# Nanobody variants against a FAS1 domain of ig-h3

The target is a FAS1 domain of bovine transforming growth factor-beta-induced protein ig-h3, an extracellular matrix protein.

Target sequence: TNNIQQIIEIEDTFETLRAAVAASGLNTLLEGDGQYTLLAPTNEAFEKIPAETLNRILGDPEALRDLLNNHILKSAMCAEAIVAGLSLETLEGTTLEVGCSGDMLTINGKPIISNKDVLATNGVIHFIDELL

Starting nanobody (VHH) sequence: QWQLVESGGGLVQAGGSLRLSCTASGFTLIIANLGWYRQTAGNEREWVAFIYSDGNTVYADSVEGRFTISRDNAKNTVYLQMNSLKPEDTAVYYCAAIGRLPGSRRYAFYWGQGTPVTVSS

A model of the two together, with the target as the first chain:
């Protein structure tokens, strides 16, 4: 019964993500009536970014919005619909390539770590351990 | 409890100046990027200015040259000096902080309750 914004606000693994969403203003999109897929970076994903680089991005709302739009798809896509070989278009307008690495699906070569769809009233959330 | 408290808002005539202040309690601002946002009724919050923990500043185009953001880490306070105010600057102004928590690799975002600014013609 929760929208995407509500889910990221209560999940401990999304602490940095909700800060980034708030700073960029994308919280209004994620609580809205659309249907989206959020490839949601975990705290571990953000921790892989050099601290100086992440600090600079987090103080630049426009750059942060561009980064986060690269993690949002224009339609709700459960894991069953995400198959190797697909090209997925983000809100930023970039293309994400779905592939394989061993037994795991990848997005631009980076494994999706969630093996469950987290359903929201306005879409689906998938966990990812690397920024796209 | 971590809080940001804004002050300094009010009514001013076009061409005038105001200085907004924002003081943190419960955490130190020295390791945070600090900024100001503003919001008019019925519209999305818009970014105004940010000052990084290293002191570098960035401004929205609409306020560059007129507004100056600064920080006083000893007083745990960030300021927004607003000069040459226009009616279009009328909004509720929110102070914000984003940065790493002490002893953590995670980031948090905080903002206050806002301080209203009205610029009359």
């Amino acid at each position: 019964t929760n929208n995407i914004q509500q889910i990221i606000e209560i999940e401990d693994t999304f602490e940095t993500l909700r800060a980034a969403v708030a700073a960029s203003g994308l919280n209004t999109l994620l609580e809205g009536d659309g249907q989206y897929t959020l490839l949601a970076p975990t705290n571990e994903a953000f921790e892989k970014i050099p601290a100086e680089t992440l600090n600079r991005i987090l103080g630049d709302p426009e750059a942060l919005r561009d980064l986060l739009n690269n993690h949002i798809l224009k339609s709700a896509m459960c894991a069953e619909a995400i198959v190797a070989g697909l090209s997925l278009e983000t809100l930023e307008g970039t293309t994400l390539e779905v592939g394989c690495s061993g037994d795991m699906l990848t997005i631009n070569g980076k494994p999706i770590i969630s093996n469950k769809d987290v359903l929201a009233t306005n879409g689906v959330i998938h966990f990812i351990d690397e920024l796209l | 409890q971590w809080q940001l408290v804004e002050s300094g808002g009010g009514l001013v005539q076009a061409g005038g100046s105001l200085r907004l202040s924002c003081t943190a309690s419960g955490f130190t601002l020295i390791i945070a990027n600090l900024g100001w946002y503003r919001q008019t009724a019925g519209n999305e919050r818009e970014w105004v200015a940010f000052i990084y923990s290293d002191g570098n500043t960035v401004y929205a185009d609409s306020v560059e040259g007129r507004f100056t953001i600064s920080r006083d880490n000893a007083k745990n306070t960030v300021y927004l000096q607003m000069n040459s105010l226009k009616p279009e600057d009328t909004a509720v102004y929110y102070c914000a902080a984003i940065g790493r928590l002490p002893g953590s690799r995670r980031y948090a975002f905080y903002w206050g309750q806002g301080t209203p600014v009205t610029v009359s013609s």

Numbering runs sequentially along each chain and follows no antibody scheme. The site on the target is mostly helical. A19, A22, A23, L54 and L58 offer a nonpolar surface, the stretch from N55 to P61 offers backbone groups for hydrogen bonding, and E15 and E47 supply negative charge. The starting binder meets them with its three complementarity-determining regions (CDRs) and some framework residues.

All structures and changes in binding here come from computational prediction, with nothing measured in the lab. Each candidate is made by mutating the best design so far, and mutations always refer to the binder.

## 1. Candidate I98L/A108P

Under I98L/A108P, the predicted affinity moves sharply downward. In the starting CDR3, I98 rests against target A19 and L58, while A108 only grazes target A19. The variant has no reliable bound pose, so its contacts are unknown. Leucine branches differently from isoleucine and proline restricts the backbone, so either could distort the loop. The starting design stays.

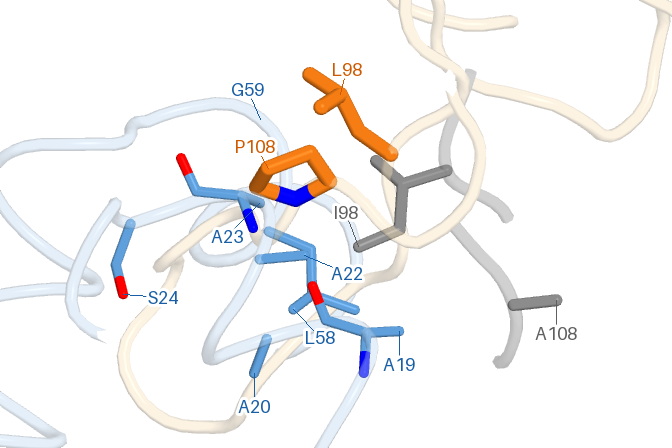
I98L/A108P overlaid on the earlier pose near target A19, A23 and L58, with old side chains gray, new ones orange and target residues blue. Throughout, dashed lines are the polar contacts of just the one model drawn; some don't hold up in repeat predictions, and the text doesn't count them.

## 2. Candidate I98V/F109L

Introducing I98V/F109L is predicted to raise binding to the target. Both CDR3 side chains shrink: V98 keeps target A19 but leaves L58, and L109 keeps target A19 and A22 but leaves A23. Elsewhere, binder Y37 gains a hydrogen bond to target N27, binder D54 pairs backbones with target G59, and binder V58 meets target P61. Smaller side chains may let the rest of the binder settle closer. Both mutations carry forward.

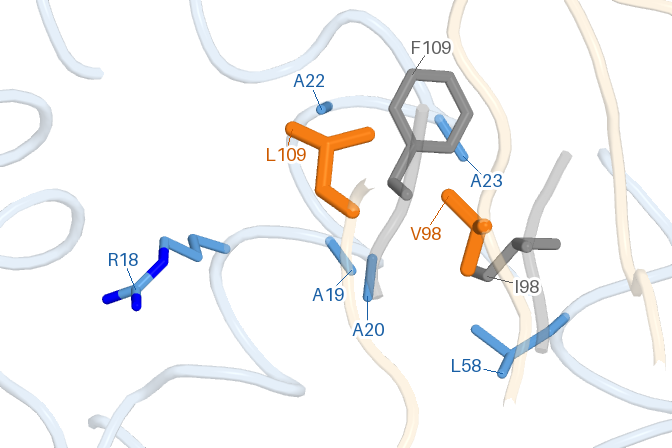
I98V/F109L beside target A19, A22, A23 and L58.

## 3. Candidate L29F/L109F

After L29F/L109F, the computed affinity for the target is much lower. L29, in CDR1, has no lasting target contact, whereas binder L109 lies against target A19 and A22. The variant cannot be placed with confidence. The contacts do not explain this result, since the starting design accommodates F109. The pair is dropped.

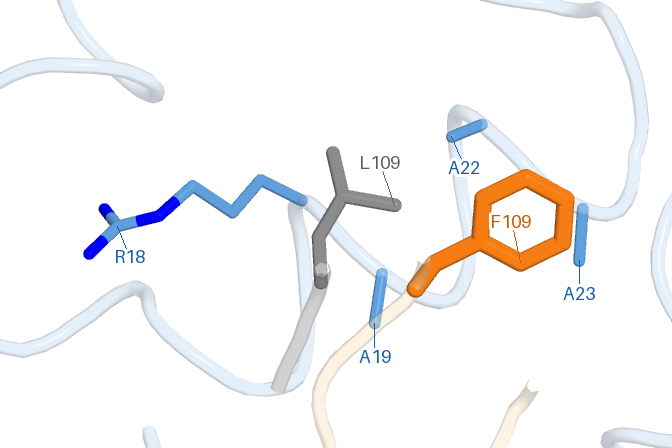
L109F beside target A19, A22 and A23.

## 4. Candidate R100Q/L109A

The R100Q/L109A variant is expected to bind the target far worse. In CDR3, R100 only brushes target A51, while L109 covers target A19 and A22. No dependable complex emerges after the change. Alanine may be too short to cover that nonpolar patch, although losing the arginine could also matter. Neither mutation is kept.

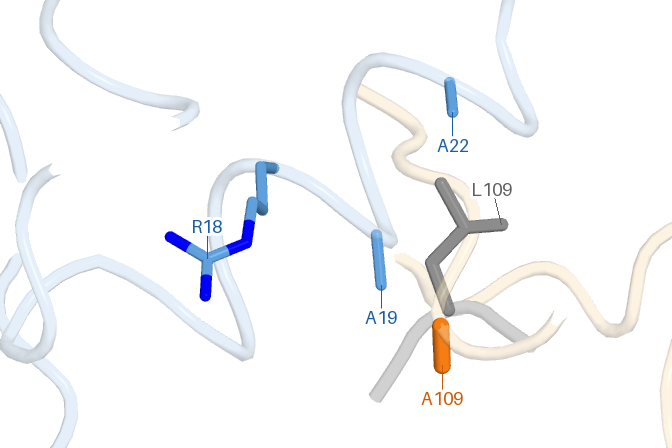
L109A overlaid on the earlier pose, with target R18, A19 and A22.

## 5. Candidate N33Y/D54N

Judged against the best design so far, the N33Y/D54N variant's modelled hold on the target is far looser. N33, in CDR1, hydrogen-bonds to the backbone of target L58. D54, in CDR2, pairs backbones with target G59 and sits near the like charge of target D60. Asparagine should ease that repulsion, so suspicion falls on the bulky tyrosine, but the new pose is too uncertain to confirm this. Both are discarded.

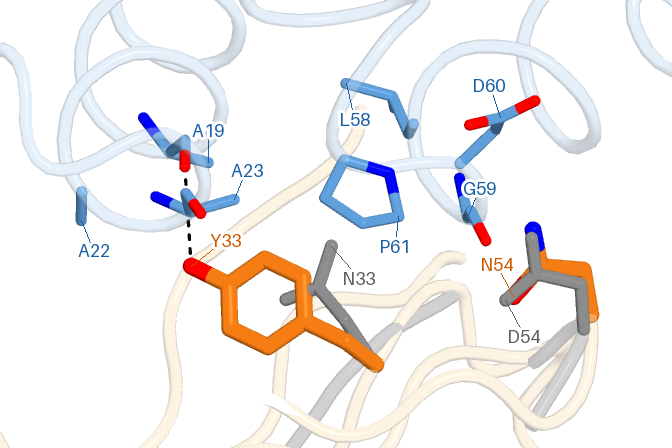
N33Y/D54N near target L58, G59, D60 and P61.

## 6. Candidate R105Y/Y107R

For R105Y/Y107R, the predicted outcome is a large loss of affinity. In CDR3, R105 leans on target E47 and bonds to its backbone. Binder Y107 nestles among target T16, L54, N55 and L58, with hydrogen bonds to T16 and N55. The variant finds no convincing pose, plausibly because the swap puts a charge against the target's leucines and removes one beside its glutamate. It is set aside.

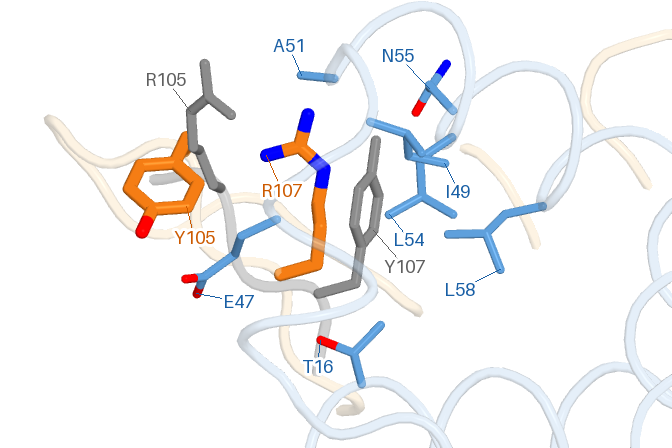
R105Y/Y107R overlaid on the earlier pose, with target T16, E47, L54 and L58.

## 7. Candidate Y52I/D54K

Under Y52I/D54K, the computed affinity falls steeply. In CDR2, Y52 lies against target G59 and P61 and hydrogen-bonds to the backbone of target A23, while D54 bonds to target G59. The variant's placement is unresolved. Lysine might suit nearby target D60, but isoleucine has neither tyrosine's reach nor its hydroxyl, which may cost more. The best design so far is unchanged.

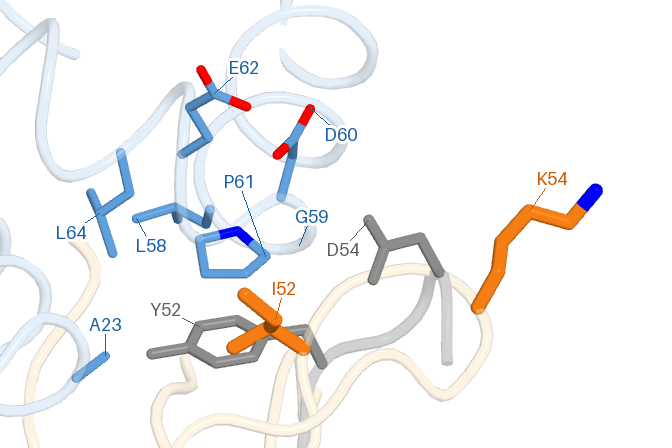
Y52I/D54K overlaid on the earlier pose, with target A23, G59, D60 and P61.

## 8. Candidate V98L/Y107G

Introducing V98L/Y107G is predicted to lower binding greatly. Binder V98 touches target A19, and binder Y107 fills the space by target T16, L54, N55 and L58. No trustworthy pose remains. Glycine removes the whole ring and makes the loop more flexible, a plausible cause, but leucine at 98 also appears in candidate 1 and may contribute. Neither carries forward.

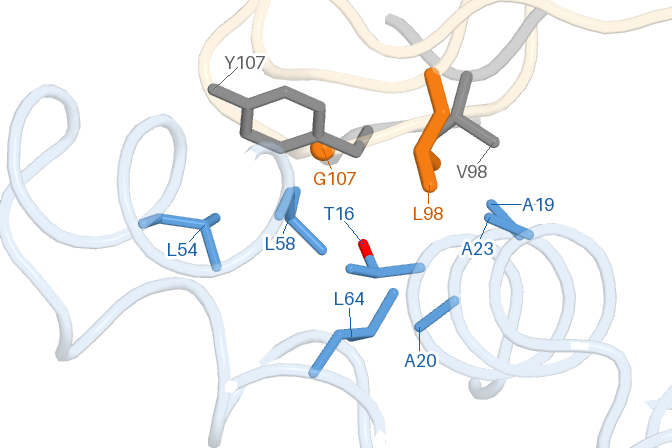
V98L/Y107G among target T16, A19, L54 and L58.

## 9. Candidate I31D/L109F

After I31D/L109F, the predicted affinity is higher. In CDR1, I31 has no steady partner, whereas D31 hydrogen-bonds through its backbone to target N55. Binder F109 again reaches target A23 as well as A19 and A22. The pose shifts: binder N33 trades its bond to target L58 for bonds to the backbone and side chain of target N55, and it meets target G59.

Binder A32 loses contact with target L58, and binder Y37 loses a bond to target A22, but the new polar network may outweigh these costs. Both mutations are kept. Since L109F also appears in candidate 3, the accompanying CDR1 sequence seems to matter.

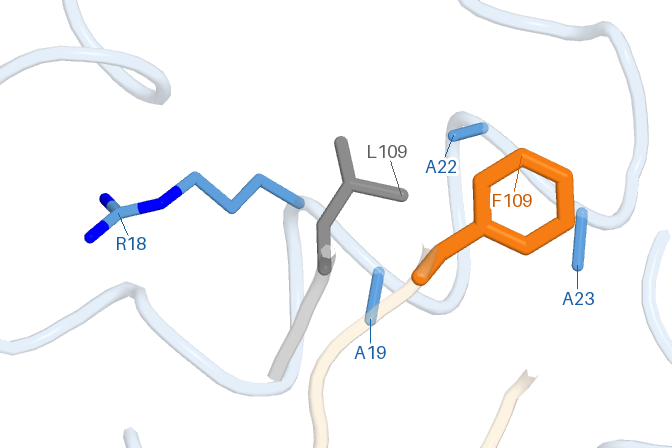
L109F facing target R18, A19, A22 and A23.

## 10. Candidate N33F/A108E

The N33F/A108E variant is expected to bind much worse. Phenylalanine cannot reproduce the side-chain hydrogen bonds from binder N33 to target N55. Binder A108 lightly touches target A19, so glutamate would bring a charge toward a nonpolar surface. Either change could explain why no clear pose is found, and both are dropped.

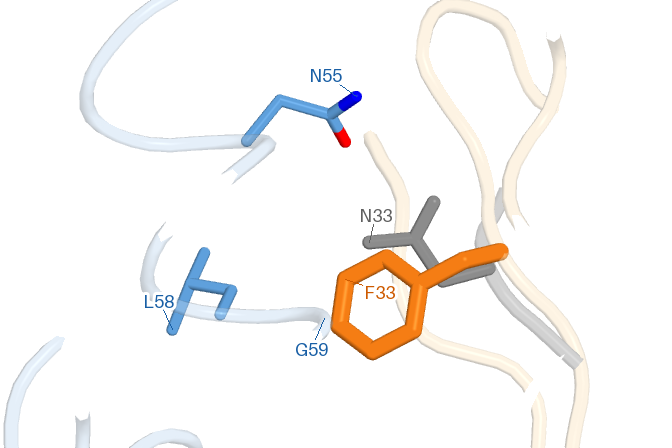
N33F near target N55, L58 and G59.

## 11. Candidate L29F/V58N

Compared with the best design so far, the L29F/V58N variant has a firmer predicted hold. Binder position 29 makes no stable target contact before or after, and position 58, in CDR2, skims target G59 and D60 with either side chain. Binder Y52 gains a hydrogen bond to the backbone of target G59, suggesting an indirect effect on loop placement.

Both mutations carry forward. The binder now contains F29 and F109, as candidate 3 does, so that pair is tolerated alongside D31 and N58.

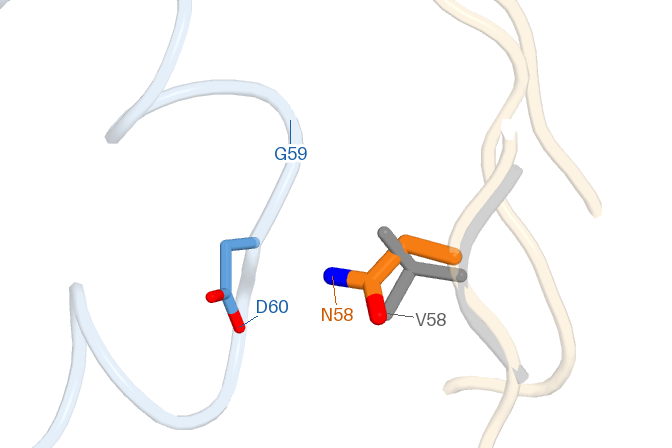
V58N beside target G59 and D60.

## 12. Candidate N33T/Y107N

For N33T/Y107N, the prediction is a large loss of affinity. Binder N33 bonds to target N55, and binder Y107 presses on target T16, L54 and L58. The variant's contacts cannot be assigned reliably. Threonine may be too short to preserve the hydrogen bonds, and asparagine offers little nonpolar surface in place of a ring. Neither is retained.

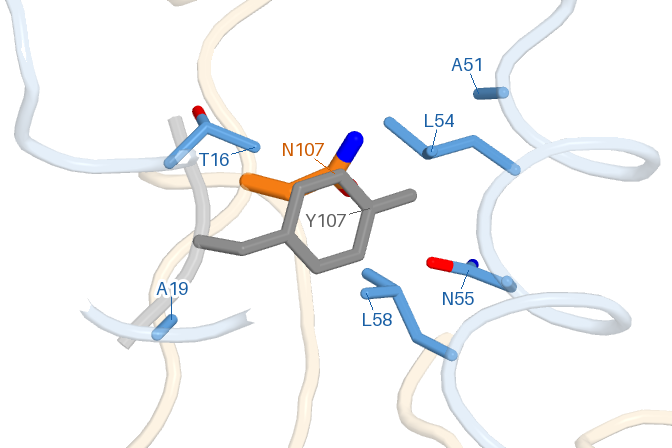
Y107N among target T16, L54, N55 and L58.

## 13. Candidate N33Y/R106P

Under N33Y/R106P, the modelled affinity drops a long way. R106, in CDR3, lies along target E15 and N43 and forms a salt bridge with E15. Proline removes that charge and constrains the loop, while tyrosine at binder position 33 may crowd target N55 and G59. The variant lacks a credible pose and is left behind.

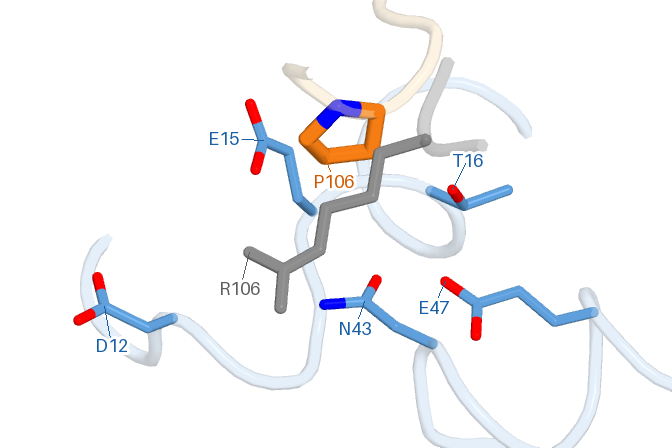
R106P overlaid on the earlier pose, with target D12, E15 and N43.

## 14. Candidate N33D/R106T

Introducing N33D/R106T is predicted to lower binding by a wide margin. Binder D33 keeps a hydrogen bond to target N55 but loses the bond to its backbone and the contact with target G59. Binder T106 still touches target N43, but a hydrogen bond replaces the salt bridge to target E15. Binder Y37 also stops packing against target A23.

Unlike asparagine, a charged aspartate side chain cannot donate a hydrogen bond to a backbone carbonyl. This or the missing salt bridge may account for the loss, and the pair is rejected.

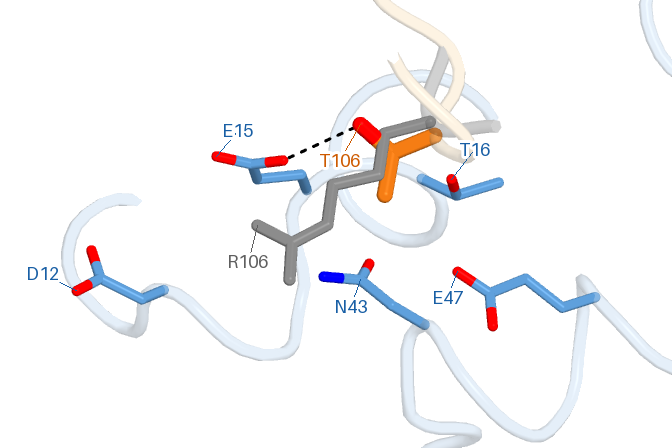
R106T near target D12, E15 and N43.

## 15. Candidate N33Y/F109M

After N33Y/F109M, the computed affinity is far lower. Tyrosine again replaces the amide that bonds to target N55, and flexible methionine replaces the ring over target A19, A22 and A23. No well-defined complex results. The other N33Y variants point toward position 33, though none tests it alone. Both mutations are dropped.

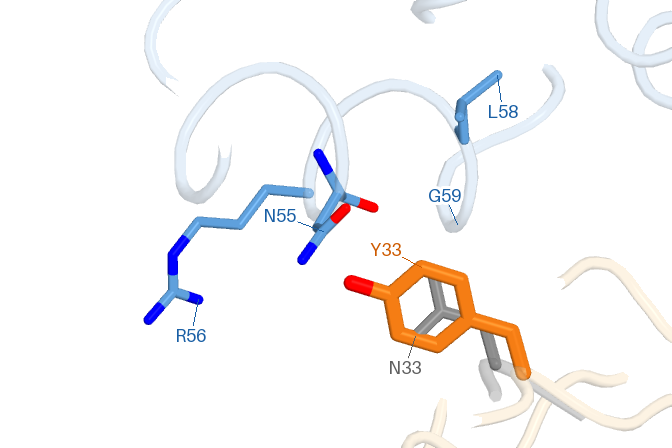
N33Y near target N55, R56, L58 and G59.

## 16. Candidate G99A/F109L

The G99A/F109L variant is expected to bind about as well as the best design so far. Position 99, in CDR3, has no consistent target contact with either residue. Binder L109 covers target A19, A22 and A23 just as F109 does, suggesting that this patch needs nonpolar bulk but not necessarily a ring. With no gain, G99 and F109 stay.

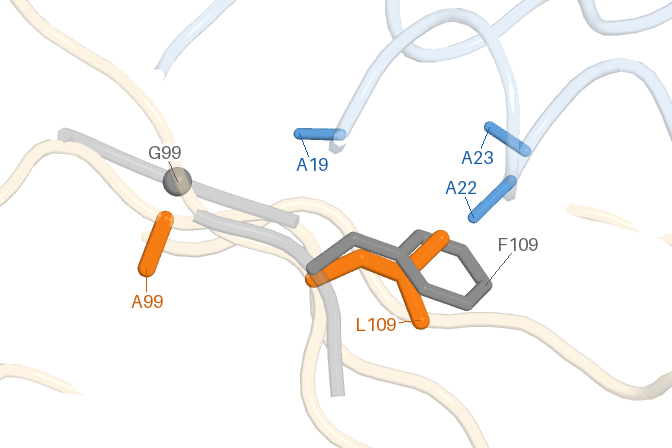
G99A/F109L with target A19, A22 and A23.

## 17. Candidate N33Y/Y52F

Judged against the best design so far, the N33Y/Y52F variant's predicted grip is much looser. Binder Y52 rests on target R56 and G59 and hydrogen-bonds to their backbones. Phenylalanine keeps the ring but lacks the hydroxyl. The new pose is uncertain, and because N33Y also removes the amide facing target N55, the hydroxyl's own worth remains unknown. Neither is adopted.

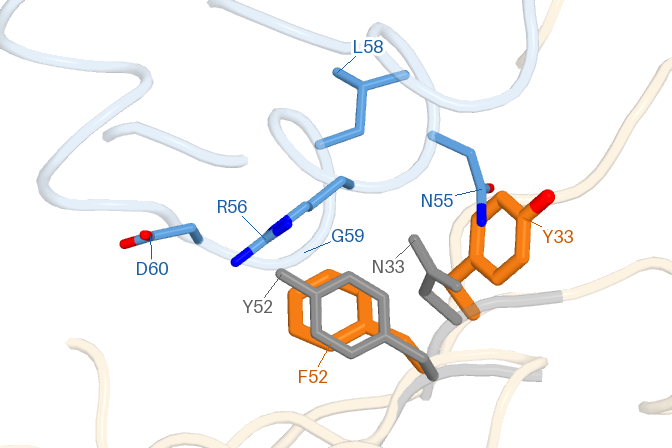
N33Y/Y52F overlaid on the earlier pose, with target N55, R56 and G59.

## 18. Candidate N58L/L101N

For N58L/L101N, the predicted outcome is a steep loss of affinity. Binder N58 only skims target G59 and D60, and L101, in CDR3, only brushes target E15, yet the variant has no reliable pose. Such light contacts do not explain the result, though altered loop shape might. The pair is not kept.

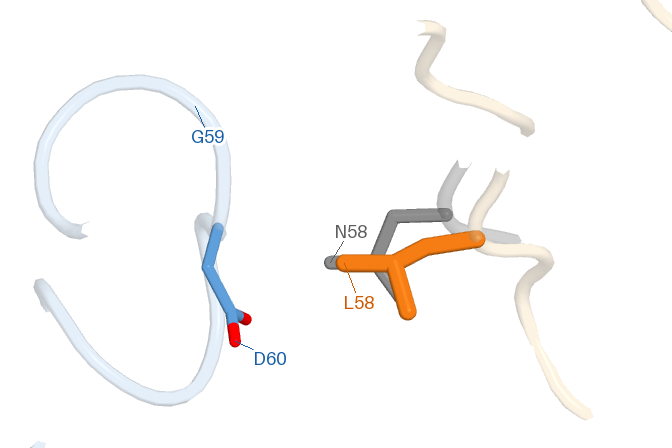
N58L beside target G59 and D60.

## The best design and what the target wants

The best design overall is candidate 11, which differs from the start by L29F/I31D/V58N/I98V. It is predicted to bind far better than the start, and its interface is modelled with moderate confidence.

Final sequence: QWQLVESGGGLVQAGGSLRLSCTASGFTFIDANLGWYRQTAGNEREWVAFIYSDGNTNYADSVEGRFTISRDNAKNTVYLQMNSLKPEDTAVYYCAAVGRLPGSRRYAFYWGQGTPVTVSS

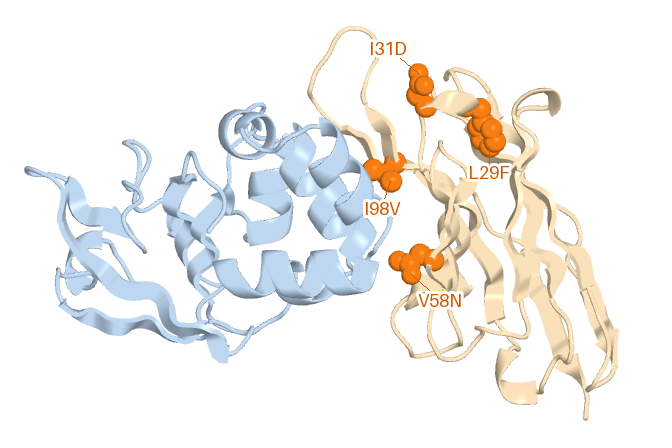
The final complex, with the target pale blue, the binder pale orange and the side chains that differ from the start as orange spheres.

Mutations always come in pairs here, so preferences at single positions are inferences. On the target's nonpolar surface, the predictions favor CDR3 side chains of suitable size: valine at 98 against target L58, tyrosine at 107 against target T16, L54 and L58, and phenylalanine or leucine at 109 over target A19, A22 and A23.

Along target N55 to G59, they favor hydrogen-bond donors that reach the backbone, namely binder N33 and Y52. Beside target E47 and E15, they favor the positive charges of binder R105 and R106. Binder Y37, E44, W47 and F50 complete the interface against target A23, T28, G59, P61 and E62, but no alternatives to them are tested.

The predictions argue most consistently against replacing binder N33, whether with an aromatic residue, threonine or aspartate. They also disfavor variants that give up Y52, Y107 or either of those arginines, or that carry leucine at 98, alanine at 109 or proline at 106 or 108. Finally, they favor keeping binder F29, D31 and N58 together, since positions with little direct contact may still shape how the loops meet the target.